Nanobody design against a DUF4911 domain-containing protein from Saganbacteria

A helical proline, flanked by aromatic residues, was the landmark of the site on this Saganbacteria DUF4911 domain-containing protein. The binder was a 124-residue nanobody. All structures and binding effects described here were computed, and none was measured.

Target sequence: MKNSIDYYIKVPAKDIHFWCPFFEAFEGMLVLRTPNPPEGEIGILHISVSPDFKEQFEGEVKKHGLEFTNI

Starting nanobody: QVQLQESGGGLVQTGGSLRLSCKASGRFFNLIVEAWSRQAPGKQREFVASIARSDGSTYYSGSVKGRFTVSRDNAKETVYLQMNDLKPEDSAVYYCAALDEVPLGGYYEIKAYWGRGTQVTVSS

The predicted pose of the binder on its target:
């Protein structure tokens, strides 16, 4: 995806099975990756987002109380 | 390659129930979770429910929690969505998904496979 915007979101590792399908439902708007290997109780979602979806994506993150992080 | 087939949709009255099925076939690197999403006309596709392959843990969107149940029959390689107490706002095309964790050097990419969908219509 050219011109994508990269975000990193910290979530509890146990919740990966919710957040992955949650974000994948936004078909065609983002690409989801995870670090390899998982580290402890915290998982990191690496999400590359289409610029056209940027504002909606950030709204979803805020709506659900998720935290952006730096790697 | 990977194919997903939903069934069980239809027309139902408010307060009624339906059970959706999704049969997955093909090869995965590491299938981690199966899920249901839905899309009503003119709206964004939204997450409904998921079930983890590792331990069978289930997750629900707030709008369906307590009314819908996701489950898996490993012998039949089929995932179900039991929908109870249906409301007109539940009307949508329902899609099942299988999420595969594919290694890519120093990270994994989540590859989602989606079915063609099955229509659920809840009359008032």
């Amino acid at each position: 995806m050219k011109n994508s915007i990269d975000y990193y979101i910290k979530v509890p590792a146990k919740d990966i099975h919710f957040w992955c399908p949650f974000f994948e439902a936004f078909e065609g708007m983002l690409v989801l990756r995870t670090p390899n290997p998982p580290e402890g109780e915290i998982g990191i979602l690496h999400i590359s987002v289409s610029p056209d979806f940027k504002e909606q994506f950030e709204g979803e993150v805020k709506k659900h109380g998720l935290e952006f992080t730096n790697i | 390659q990977v194919q997903l087939q939903e069934s069980g949709g239809g027309l139902v009255q408010t307060g009624g129930s339906l059970r959706l099925s999704c049969k997955a076939s093909g090869r995965f690197f590491n299938l981690i979770v199966e899920a249901w999403s839905r899309q009503a006309p003119g709206k964004q596709r939204e997450f409904v429910a998921s079930i983890a392959r590792s331990d069978g843990s289930t997750y629900y969107s707030g709008s369906v929690k307590g009314r819908f149940t996701v489950s898996r029959d490993n012998a039949k390689e089929t995932v179900y969505l039991q929908m109870n107490d249906l409301k007109p706002e539940d009307s949508a095309v329902y899609y099942c998904a299988a999420l595969d964790e594919v290694p890519l050097g120093g990270y994994y990419e989540i590859k989602a496979y989606w079915g063609r969908g099955t229509q659920v219509t809840v009359s008032s």

Numbering runs sequentially along each chain and follows no antibody scheme. The proline, target P21, shared a helical face with H17, F18, F22 and E24, which met all three CDRs and part of the framework. CDR3 also paired with the target strand around L32 to T34. Each trial mutated the reference, meaning the leading design at that point, and was compared with it.

Trial 1. Y59M replaced a CDR2 tyrosine that hydrogen-bonded to the backbone of target K14 and rested against H17 and F18. The variant was predicted to bind more weakly, and its position on the target was uncertain. Methionine is hydrophobic but has neither ring nor hydroxyl, so it probably could not do both of the tyrosine's jobs.

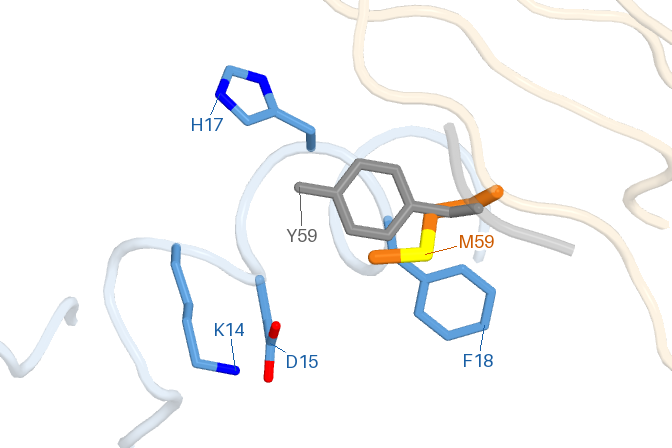
Y59M beside target K14, D15, H17 and F18, with the old side chain gray, the new one orange and target residues blue. Throughout, dashed lines are the polar contacts of just the one model drawn; some don't hold up in repeat predictions, and the text doesn't count them.

Trial 2. A52Y+Y108V changed a CDR2 alanine lying against target H17 and a CDR3 tyrosine that made a backbone hydrogen bond with target T34 and both touched and hydrogen-bonded to N36. The predicted effect was strongly negative, with no reliable binding geometry. Crowding near H17 or lost contact at N36 could have been responsible, but the two were not separated.

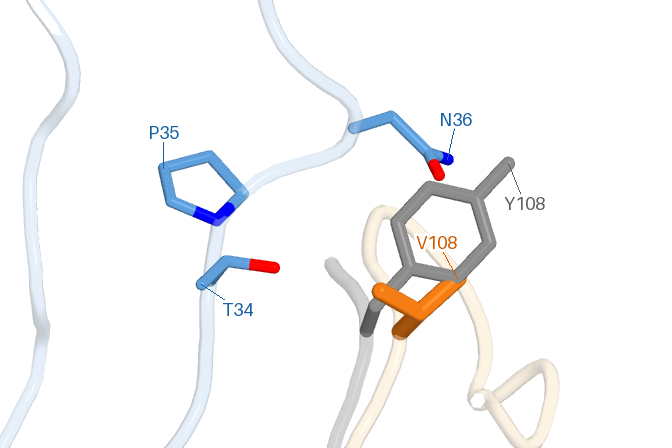
Y108V with target T34, P35 and N36.

Trial 3. Y59E put an acid in place of the tyrosine spanning target K14, H17 and F18. It was predicted to weaken binding, and the complex could not be placed with confidence. A carboxylate cannot donate a hydrogen bond to a backbone carbonyl and offers F18 little hydrophobic surface, which may explain the loss.

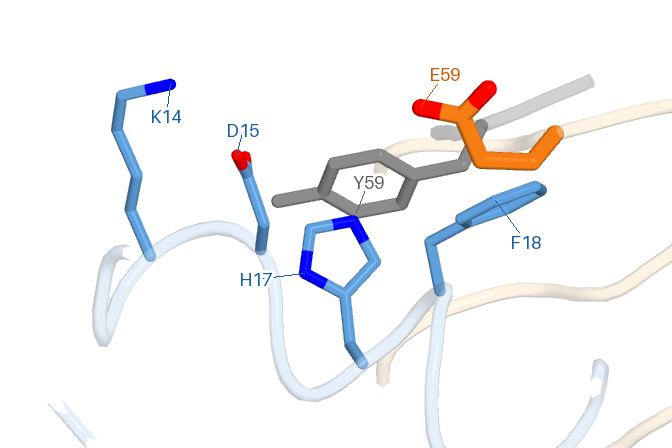
Y59E with target K14, D15, H17 and F18.

Trial 4. V33L+G106K enlarged a CDR1 valine seated against target H17 and P21, along with a CDR3 glycine that grazed target N36. By the model, this variant was far less likely to bind, and no dependable arrangement emerged. Leucine may have overfilled the space by the helix, or lysine may have disturbed the loop.

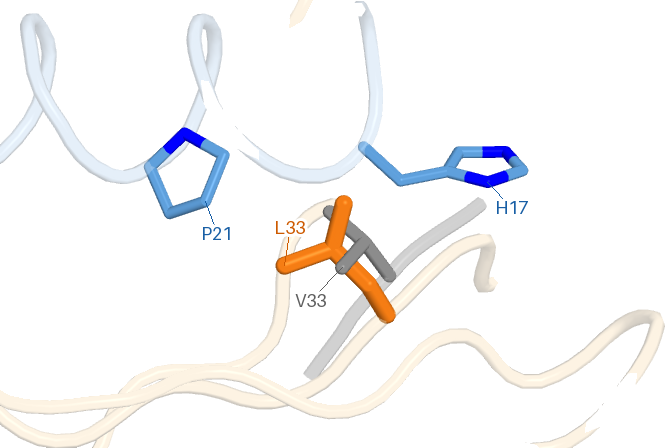
V33L with target H17 and P21.

Trial 5. E109R reversed the charge of a CDR3 glutamate that lay against target V31 and R33 and formed a salt bridge with the latter. The predicted effect was negative. The new arginine only brushed target L32 and R33, although framework W114 gained a hydrogen bond to target E27. Trading an ion pair for like charges was the likely cost.

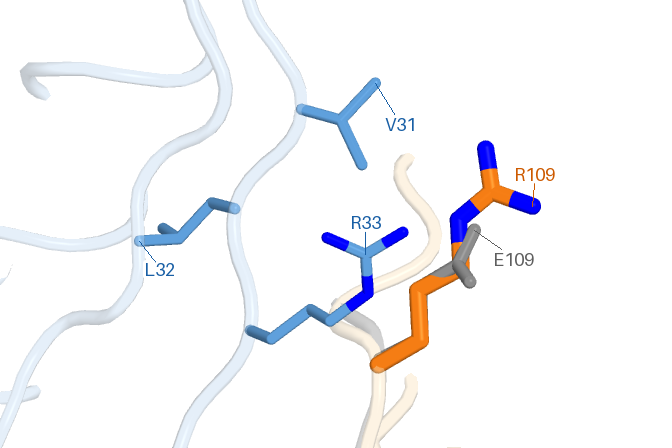
E109R with target V31, L32 and R33.

Trial 6. Y107E replaced a CDR3 tyrosine that leaned on target R33. The variant was predicted to bind more tightly and became the reference. The glutamate kept that contact, reached target P35 and hydrogen-bonded to target H46, while binder L104 also settled against R33. An acid plausibly suited this spot between an arginine and a histidine, though no new salt bridge was seen.

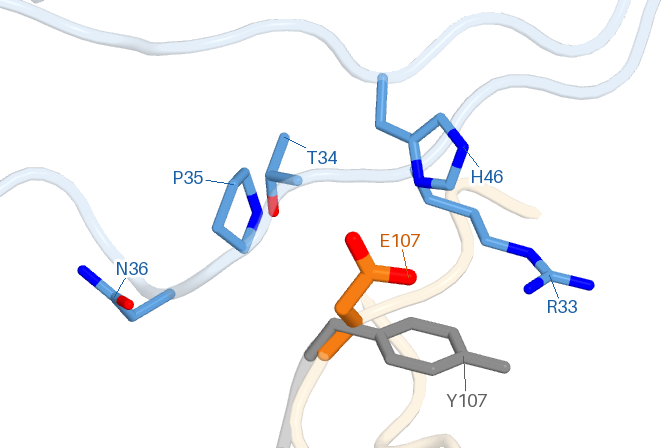
Y107E with target R33, T34, P35, N36 and H46.

Trial 7. Y59V+E101D altered the tyrosine bound to target K14, H17 and F18 and shortened a CDR3 glutamate that skimmed target T34 and P37. The pair was predicted to weaken binding greatly and gave no trustworthy complex. Valine lacks the tyrosine's reach and hydroxyl, consistent with the earlier losses there, but the contribution of E101D was unknown.

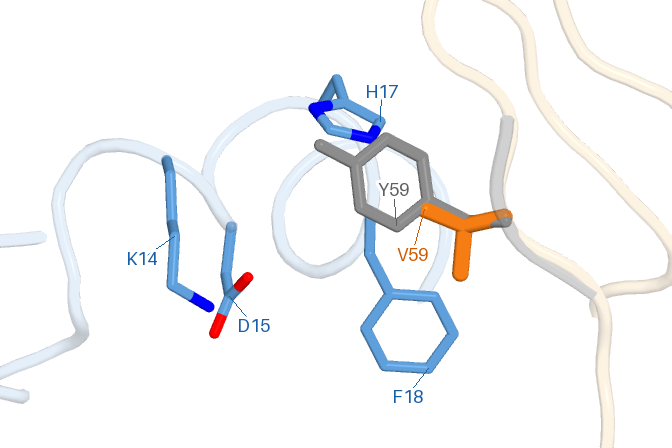
Y59V with target K14, D15, H17 and F18.

Trial 8. A35D changed a CDR1 alanine that sat directly against target P21. Predicted binding was much weaker, and the model found no convincing placement. Aspartate would probably have pressed a larger, charged group against the nonpolar proline ring, with little room for water.

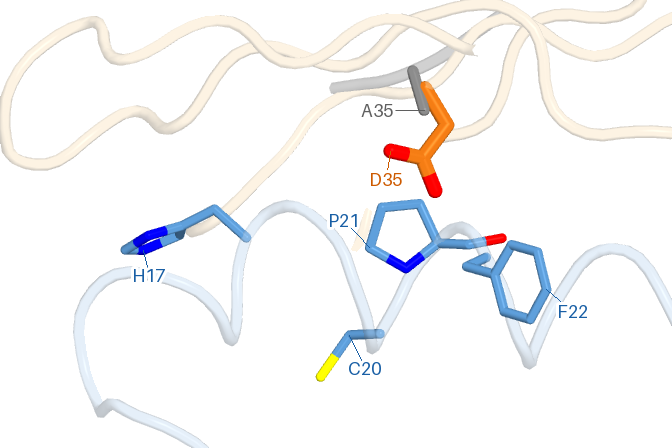
A35D laid onto the earlier design's pose, with target H17, C20, P21 and F22.

Trial 9. S50Q lengthened a CDR2 serine that hydrogen-bonded to the backbone of target H17. The predicted effect was large and negative, and the binding mode was unresolved. Glutamine can also form hydrogen bonds, but it was probably too long for a position so close to the helix.

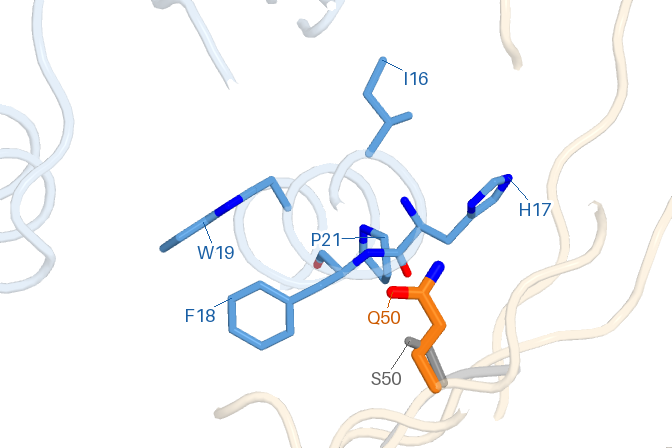
S50Q laid onto the earlier design's pose, with target I16, H17, F18, W19 and P21.

Trial 10. S54A removed the hydroxyl from a CDR2 serine at the fringe of target H17. Predicted binding was essentially unchanged, and the reference was retained. The alanine made no lasting target contact, and binder Y108 no longer rested against target N36. The hydroxyl apparently contributed little.

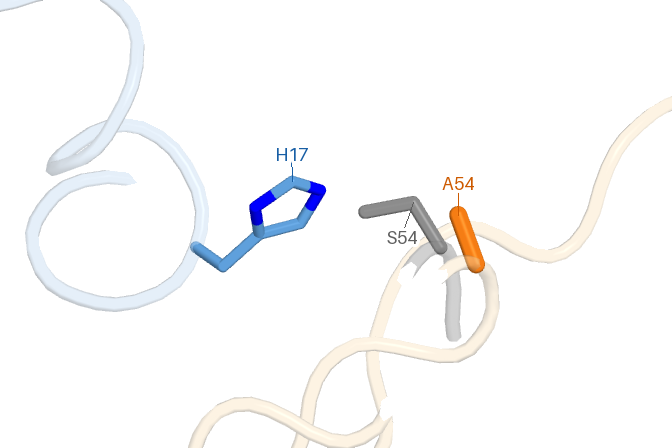
S54A with target H17.

Trial 11. G106S added a small side chain to the CDR3 glycine, which in this reference grazed target P35. It was predicted to strengthen binding and was carried forward. The serine also only grazed P35, and binder Y108 lost its packing against target N36, so the contacts did not explain the gain. Serine may have made the loop less flexible.

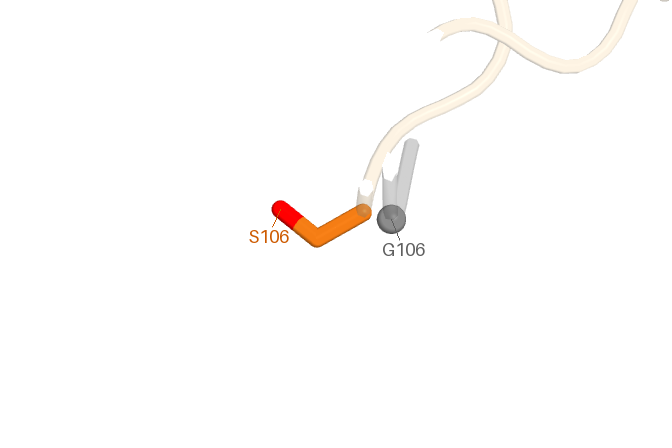
G106S, with no target residue close enough to be drawn.

Trial 12. S54D+E101K changed two peripheral residues, the CDR2 serine near target H17 and the CDR3 glutamate near target T34. The predicted effect was positive, and both mutations entered the reference. Each new side chain remained only lightly in touch with the same neighbor. Binder E107 and Y108 gained contact with target T34, while binder Y108, E109 and I110 lost contact with target P37, V31 and T34, respectively. This suggested that CDR3 had resettled along the strand, but neither mutation could be credited alone.

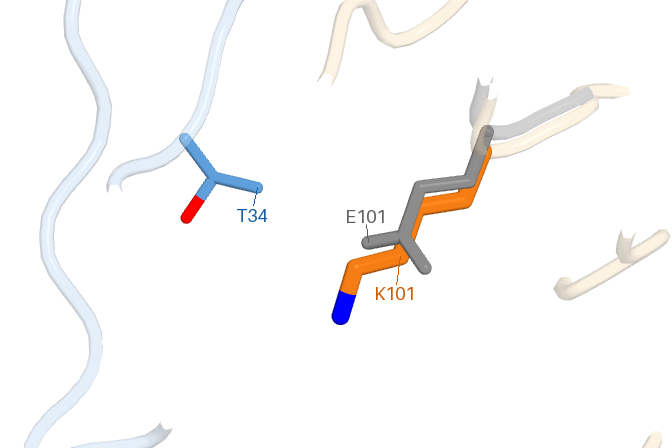
E101K with target T34.

Trial 13. Y59N substituted a small amide for the tyrosine that linked the backbone of target K14 with H17 and F18. By the model, the variant was less likely to bind. Asparagine kept only the F18 contact. Like the other replacements, it seemed unable to supply both a broad ring and a distant hydrogen-bond donor.

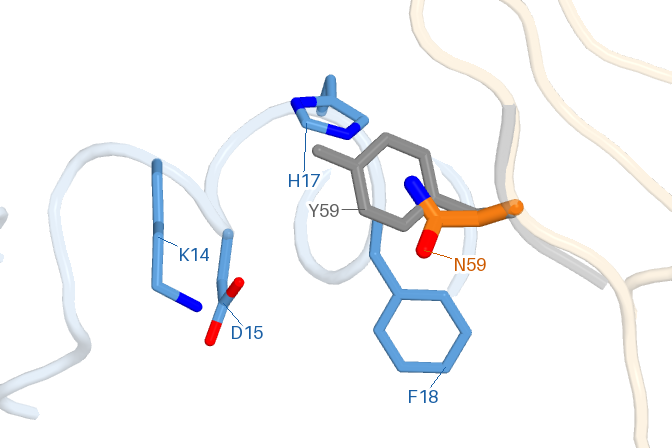
Y59N with target K14, D15, H17 and F18.

Trial 14. S50K replaced the serine that hydrogen-bonded to the backbone of target H17 and, in this reference, touched P21. It was predicted to weaken binding severely, leaving no well-defined complex. With both lysine and glutamine faring badly, excess length was the simplest shared explanation.

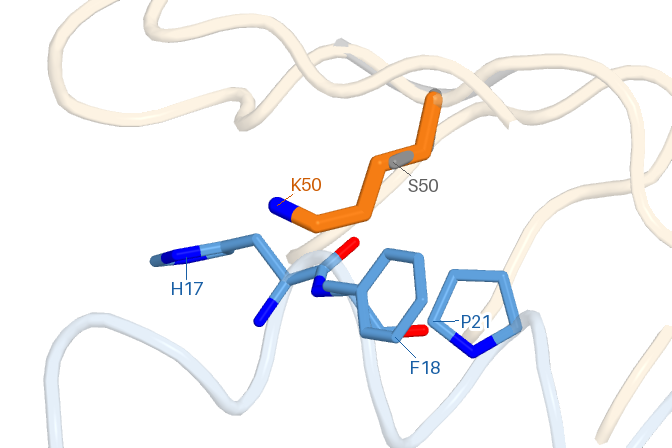
S50K laid onto the earlier design's pose, with target H17, F18 and P21.

Trial 15. Y108S shrank the CDR3 tyrosine that now lay against target T34 and N36 and kept its backbone hydrogen bond with T34. The variant was predicted to bind far more weakly and had no reliable placement. Serine could in principle make the same backbone bond, so the ring probably mattered, through packing or by supporting the loop.

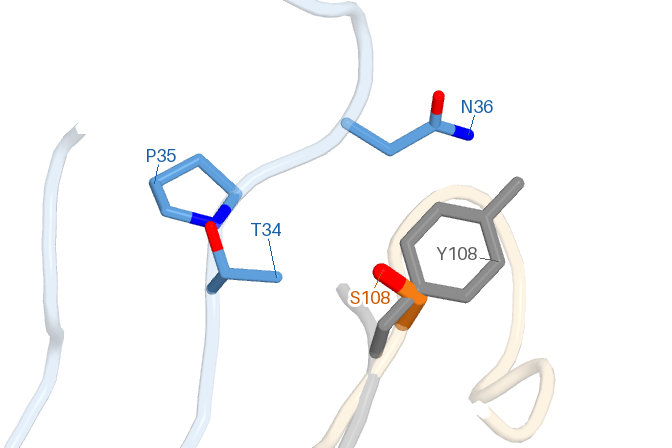
Y108S laid onto the earlier design's pose, with target T34, P35 and N36.

Trial 16. V33L+Y108K changed the valine against target H17 and P21 and the tyrosine against target T34 and N36. The predicted effect was again strongly negative, with the geometry uncertain. Losing the ring might have sufficed, given Y108S. V33L was never tested alone, so its own effect remained open.

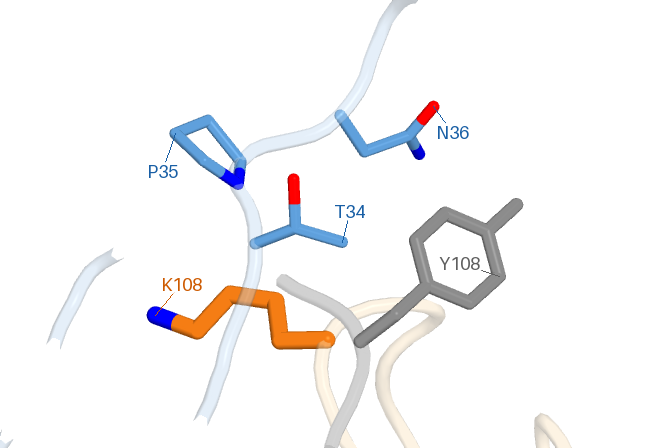
Y108K laid onto the earlier design's pose, with target T34, P35 and N36.

The best design was the reference from trial 12, carrying S54D+E101K+G106S+Y107E. It was predicted to bind much more tightly than the starting nanobody, and its modelled interface was confident.

Final sequence: QVQLQESGGGLVQTGGSLRLSCKASGRFFNLIVEAWSRQAPGKQREFVASIARDDGSTYYSGSVKGRFTVSRDNAKETVYLQMNDLKPEDSAVYYCAALDKVPLGSEYEIKAYWGRGTQVTVSS

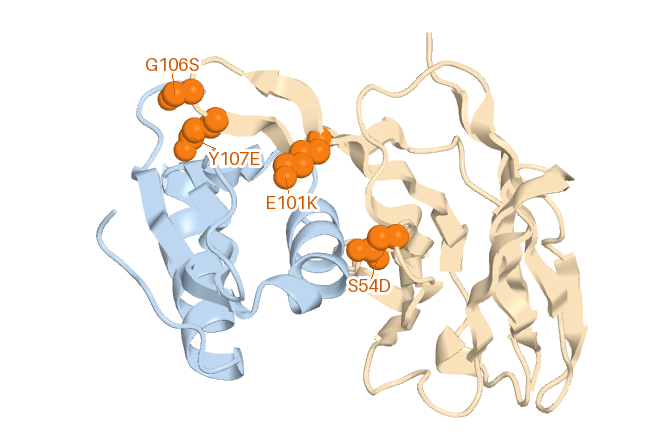
The whole final complex, with the target pale blue, the binder pale orange and side chains that differ from the start as orange spheres.

Against the target helix, the predictions favored small binder residues at the center and aromatic ones around them. A35 and S50 fitted closely by target P21 and H17, and Y59 outperformed every replacement tried. Binder V33, F47, A52 and L99 completed this face, while framework Q44, R45 and W114 met target F26, E27 and E24. None of these last seven was tested alone.

Along the target strand, the predictions favored CDR3 backbone pairing, from binder Y108 to target T34 and from binder I110 to target L32, with tyrosine kept at 108. They preferred glutamate at 107, toward target H46, and serine over glycine at 106. D54 and K101 were supported only as a pair. The changes to avoid, by the model, were a charge at binder position 35, long side chains at 50, loss of the tyrosine at 59 or 108, and arginine at 109 facing target R33.